Designing a minibinder against a Microbacterium tetratricopeptide repeat protein

The starting design is an 80-residue helical minibinder that lays its third helix against the helices of the target, a tetratricopeptide repeat protein from Microbacterium (possibly just one domain of it). All structures and binding outcomes here come from computation, and none has been measured.

Target: MTANIGTPQQKVKFQRAHMLVERKAYDKAEVLFREIVEIDPKSMIGCQASVSYGELLTFTDPDAAQAVLEAAVENMEAYPNEEVLDWDRERAAQLLAALAEA

Starting design: MTLKEKVVKRLEKFYDRQFKKYGGVSDEDKKRFMKIVTKKVDDYIKKNGLKDSPFGERLILSYVLNNPDVKELFEEYVNR

The binder's third helix meets the target from around H18 across to W87. The loop before it runs past target E22, while the binder's first helix faces target E83, V84 and D86. Each variant is built on the working design, the best so far, and compared with it. Changes always refer to the binder.

1. What does F55G+L59K do? Binder F55 sits among target H18, V21, S52, E55 and L56, and binder L59 rests on target Q15, H18 and M19. The variant comes out far behind in the prediction, with no reliable placement on the target. Glycine removes the ring and tends to loosen a helix, while lysine brings charge to a partly nonpolar patch. Either could be responsible.

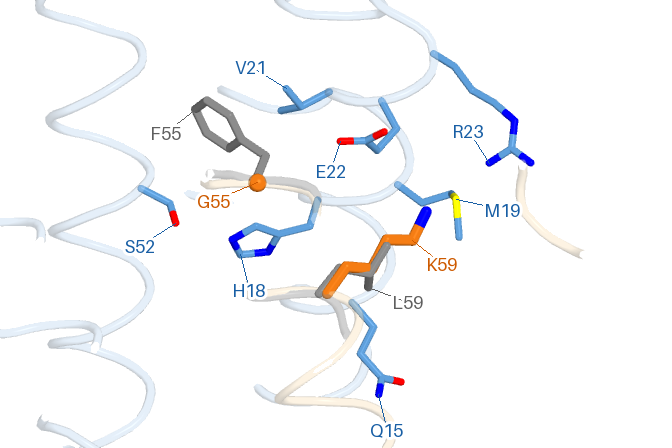
F55G+L59K overlaid on the working design's pose near target H18, M19 and V21, with old side chains gray, new ones orange and target residues blue. These views use one predicted model apiece and draw its polar contacts as dashes; a bond that most other predictions lack is treated as absent in the text.

2. How does L59M+Y63A fare? Binder L59 lies against target Q15, H18 and M19, and binder Y63 only grazes Q15. The pair is predicted to be harmful. Methionine keeps H18 and M19 but misses Q15, and alanine makes no lasting contact. Binder N48, G56 and S62 also lose contacts, suggesting that the helix sits less snugly.

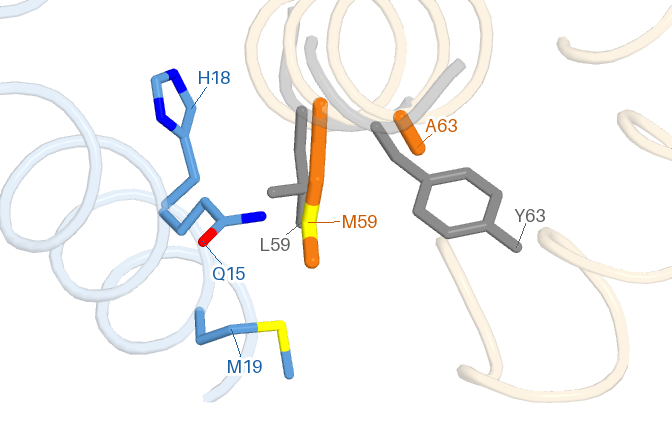
L59M+Y63A beside target Q15, H18 and M19.

3. What about Y44F+L65D? Binder Y44 just brushes target M19, as binder L65 does target V84. Binding is predicted to be much weaker, and no dependable pose emerges. Such light contacts hardly explain this, though aspartate in place of leucine could disturb the binder's own packing.

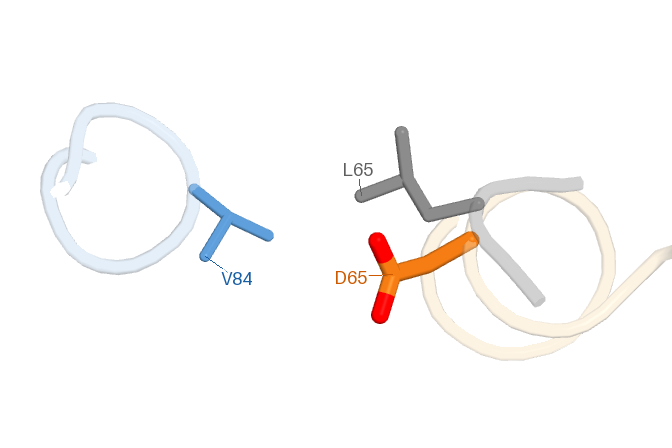
L65D next to target V84.

4. Where does R17N+L61G land? Binder R17 leans on target E83 and forms a salt bridge with D86, while binder L61 presses on target W87. It lands far behind in the prediction, without a trustworthy pose. Asparagine cannot replace the positive charge, and glycine would leave the tryptophan less covered, so both changes are plausible causes.

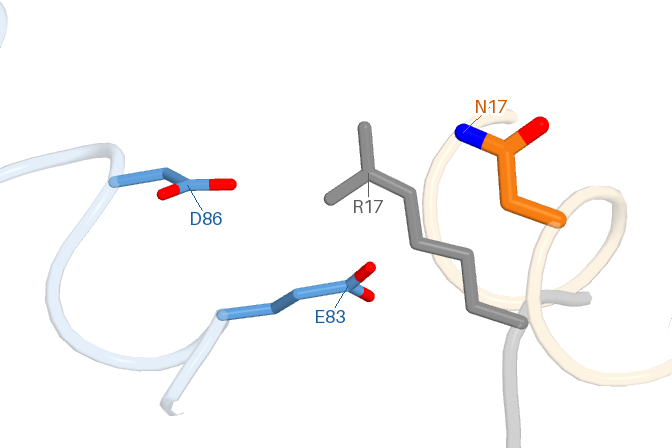
R17N with target E83 and D86.

5. What follows from R58Q+L59H? Binder R58 lies along target F14, H18 and W87 and pairs with D88, and binder L59 covers target Q15, H18 and M19. The changes are predicted to be very harmful, leaving the binding position uncertain. Glutamine is shorter than arginine and uncharged, and histidine is more polar than leucine, which probably spoils the fit around H18.

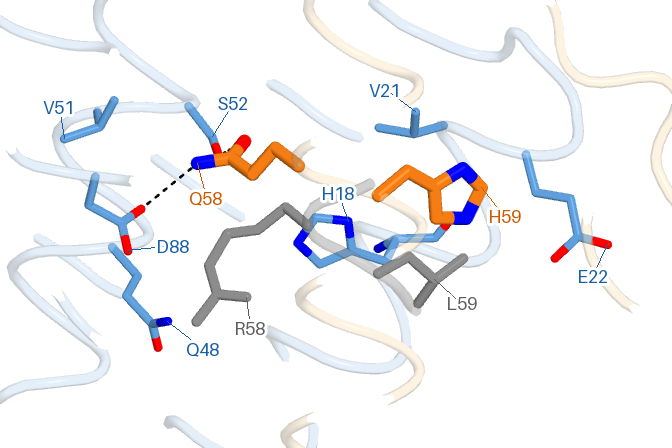
R58Q+L59H among target H18, V21, E22 and D88.

6. What is the effect of N66D+V78A? Binder N66 is at the edge of contact with target K11, and binder V78 has no consistent target partner. The variant comes out ahead in the prediction and becomes the working design. D66 still only skims K11, and A78 stays clear of the target. A negative charge near the lysine may help, but the contacts cannot say which change matters.

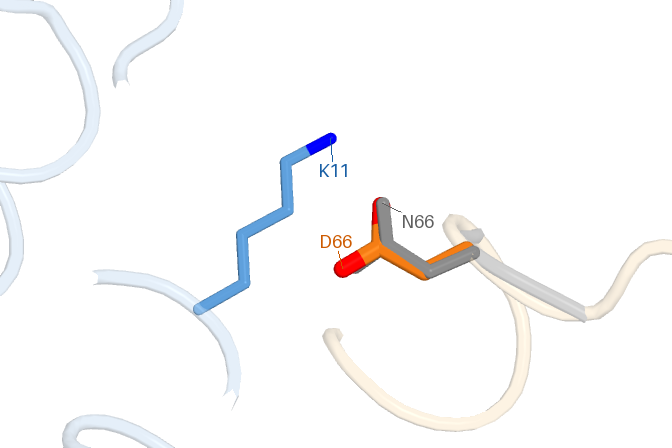
N66D near target K11.

7. How does F55Y+E57A compare? Binder F55 occupies the pocket lined by target H18, V21 and L56, and binder E57 rests on target W87 and hydrogen-bonds to it. This variant is predicted to bind far more weakly and has no convincing pose. The tyrosine hydroxyl may be awkward to bury, and alanine cannot supply the side-chain hydrogen bond.

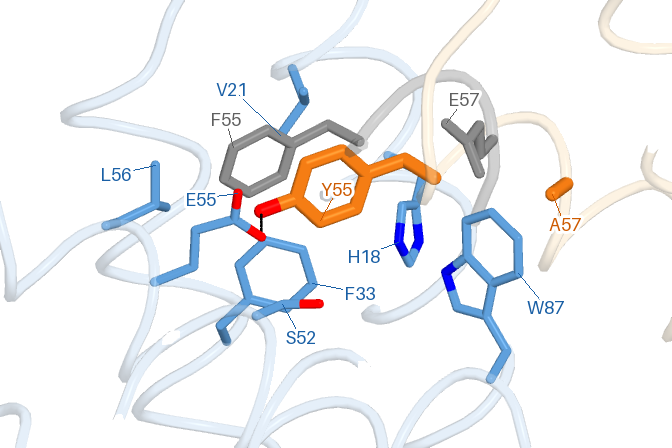
F55Y+E57A with target H18, V21, L56 and W87.

8. What happens with N48I+F55V? Binder N48 touches target M19, and binder F55 reaches target H18, V21, S52, E55 and L56. The prediction puts the variant well behind, with no settled placement. Valine is nonpolar but probably too short for the pocket, and it suits helices less well. The isoleucine's share cannot be separated out.

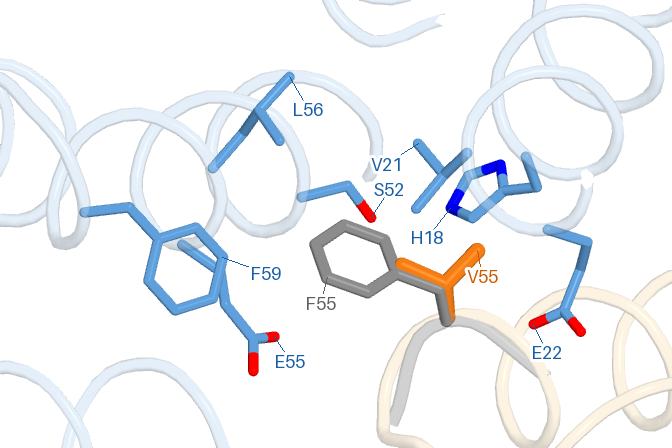
F55V overlaid on the working design's pose, near target H18, V21, S52 and L56.

9. What does K51L+E57D give? Binder K51 hydrogen-bonds through its backbone to target E22, and binder E57 hydrogen-bonds to target W87. The pair is predicted to be strongly harmful, and no firm pose is found. Aspartate keeps the charge but may fall short of the tryptophan. Leucine could keep the backbone bond, yet it places a greasy group near an acid.

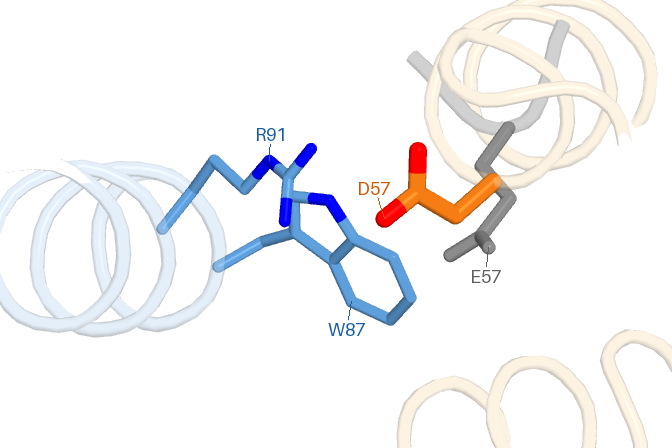
E57D beside target W87 and R91.

10. How about R17N+N48G? Binder R17 contacts target E83 and D86, and binder N48 lies against target M19. The variant falls far behind in the prediction. N17 keeps E83 but loses the salt bridge, G48 leaves M19, and the binder shifts. Binder K51 and S53 give up their hydrogen bonds to target E22, which binder Y63 picks up. The replaced residues may help hold the loop in register with the target.

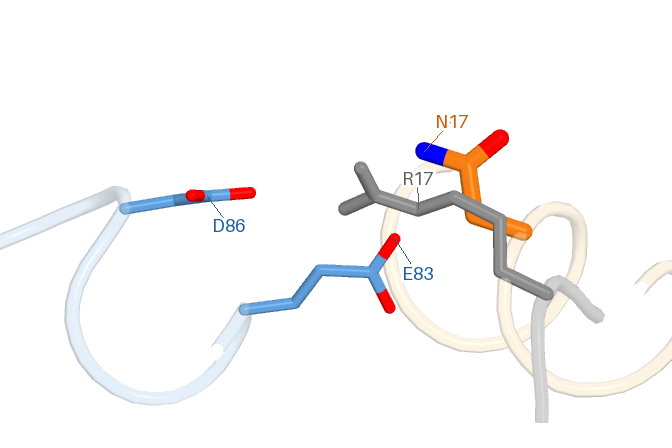
R17N shown against target E83 and D86.

11. What comes of F14W+D66L? Binder F14 nestles against target E83 and V84, and binder D66 lies just within reach of target K11. Predicted binding is much weaker, with no reliable pose. Tryptophan may be too bulky for this spot, and leucine removes the negative charge near the lysine.

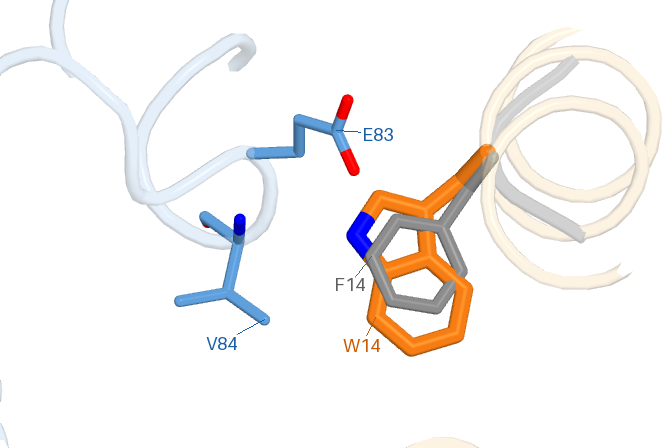
F14W overlaid on the working design's pose at target E83 and V84.

12. Where does F55L+R58A stand? Binder F55 fills the pocket by target V21, and binder R58 spans target F14, H18, W87 and D88. It stands far behind in the prediction and cannot be placed with confidence. Leucine lacks the ring's broad face, and alanine offers neither the arginine's reach nor its charge, so much of the central packing is probably lost.

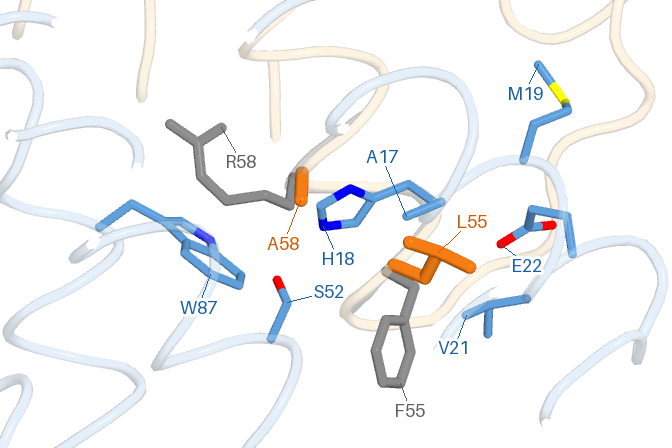
F55L+R58A overlaid on the working design's pose, near target H18, V21, S52 and W87.

13. What does K51T do? Binder K51 holds target E22 through a backbone hydrogen bond. The variant is predicted to bind more tightly and takes over as the working design. T51 keeps that bond and adds another to E22. The likely reason is that threonine carries its hydroxyl close to the backbone, letting both groups engage the same carboxylate.

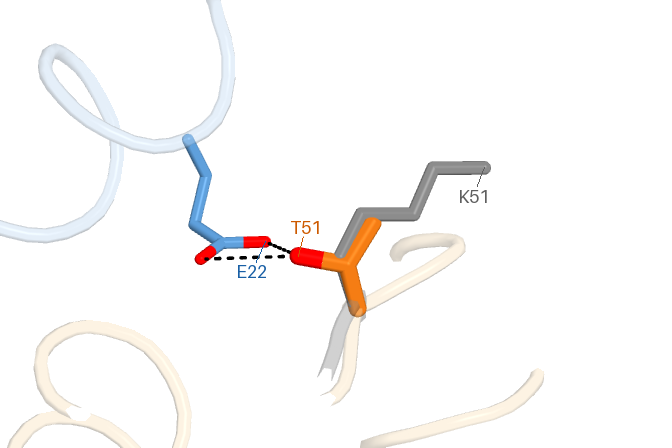
K51T with target E22.

14. How does L50E+D66N turn out? Binder L50 rests on target M19 and E22, and binder D66 now forms a salt bridge with target K11. The changes are predicted to be very harmful, and no clear pose results. Glutamate would put like charge beside E22, while asparagine gives up the ion pair. Earlier designs found a pose with N66, which casts more suspicion on L50E.

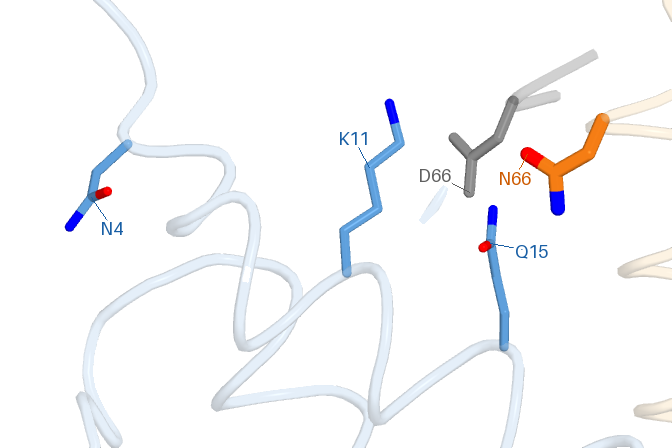
D66N near target N4, K11 and Q15.

15. What is the result of Y44W+L61M? Binder Y44 grazes target M19, and binder L61 lies on target W87. The variant comes out behind in the prediction. Neither new residue stays in contact with the target. Binder Y63 gains packing against target Q15, but binder S62 loses it and binder R58 packs less against target D88. Leucine's branched shape may suit W87 better than a flexible methionine.

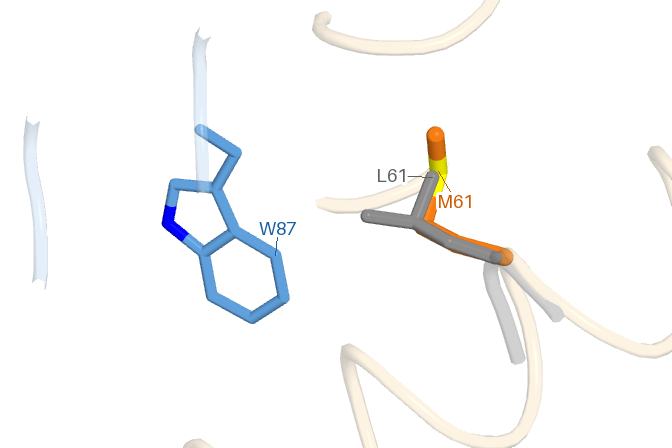
L61M next to target W87.

16. How does F55M+L59T do? Binder F55 and L59 both touch target H18, with F55 extending to V21 and L56, and L59 to Q15 and M19. The variant is predicted to bind more weakly. M55 keeps most of the pocket but misses H18, while T59 hydrogen-bonds to H18 and loses Q15 and M19. Binder S53, P54 and E57 shed contacts too. The new bond apparently does not repay the lost packing.

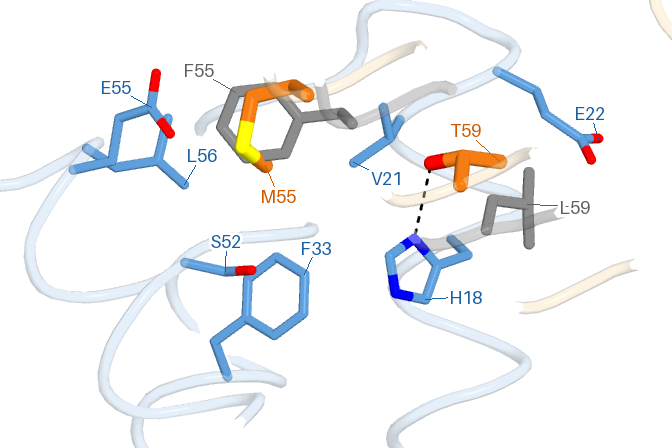
F55M+L59T among target H18, V21, S52 and L56.

17. What about R10F+D43K? Binder R10 lies on target W87 and forms a salt bridge with E90, while binder D43 has no regular target contact. The pair is predicted to be helpful and is carried into the working design. F10 packs against D86 and W87, giving up the salt bridge, and binder P54 no longer touches W87. A ring may cover the tryptophan better than arginine does, although K43, still off the interface, could contribute through overall charge or the fold.

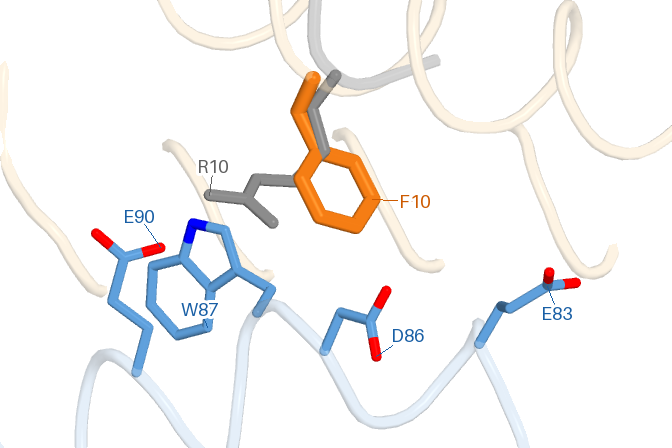
R10F with target E83, D86, W87 and E90.

18. What does L50R+F55V bring? Binder L50 covers target M19 and E22, and binder F55 sits in its pocket, now also touching target F59. The prediction leaves this variant far behind. R50 finds no steady partner despite the nearby acid, and V55 retains only V21 and S52. The binder shifts, undoing N48's contacts with target M19 and R23 and T51's backbone bond to target E22. Lost nonpolar packing at both positions is a likely cause.

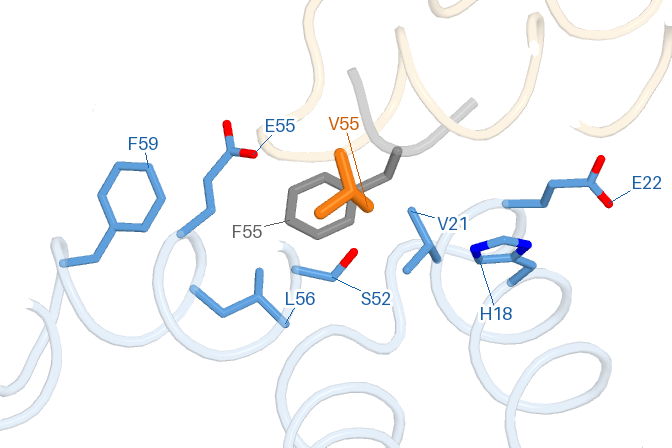
F55V amid target H18, V21, S52, L56 and F59.

19. What does Y15L do? Binder Y15, in the first helix, has no lasting contact with the target. The change is predicted to be harmful. L15 makes no steady contact either, so the interface offers no explanation. The tyrosine may support the binder's own fold.

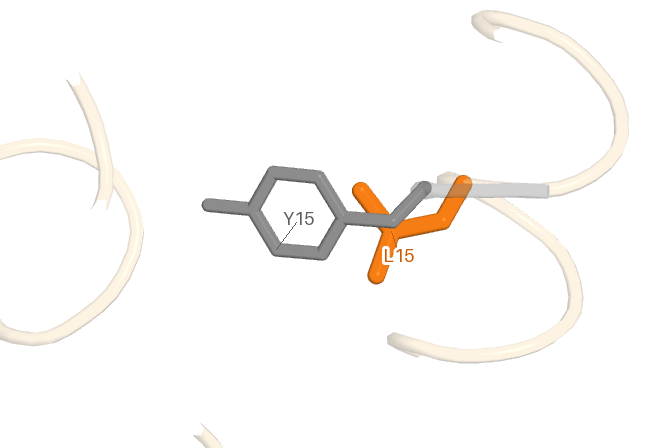
Y15L, with no target residue near enough to be drawn.

The best design overall is variant 17, which carries R10F+D43K+K51T+N66D+V78A and comes out far ahead of the start in the prediction, with a confidently modelled interface.

Final design: MTLKEKVVKFLEKFYDRQFKKYGGVSDEDKKRFMKIVTKKVDKYIKKNGLTDSPFGERLILSYVLDNPDVKELFEEYANR

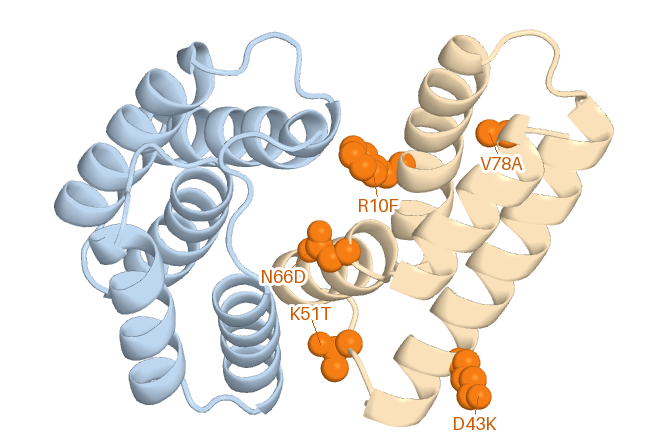
The final complex, with the target pale blue, the binder pale orange and side chains that differ from the start as orange spheres.

Against this target, the predictions favor phenylalanine at binder position 55, in the pocket formed by target H18, V21, S52, E55, L56 and F59. Beside it they favor leucine at 59 over target H18 and M19, and arginine at 58 to lie along the aromatic residues and pair with target D88. Target W87 appears best served by nonpolar cover from binder L61 and F10, plus a hydrogen bond from the full-length glutamate at 57.

Around that center, the predictions favor hydrogen-bond donors for target E22, supplied by binder T51, S53 and the loop backbone, with binder L50 and N48 against target M19. They also favor complementary charges at the edges: binder R17 and K21 toward target D86 and E83, with binder F14 packed alongside, and binder D66 toward target K11, where binder K71 remains an unresolved like charge.

The predictions argue against smaller or more polar residues at 55 and 59, shorter ones at 57 and 58, charge at 50 or 65, and assuming that a residue off the interface, such as binder Y15, is free to change. Most of these lessons rest on paired changes, since only K51T and Y15L are tested alone.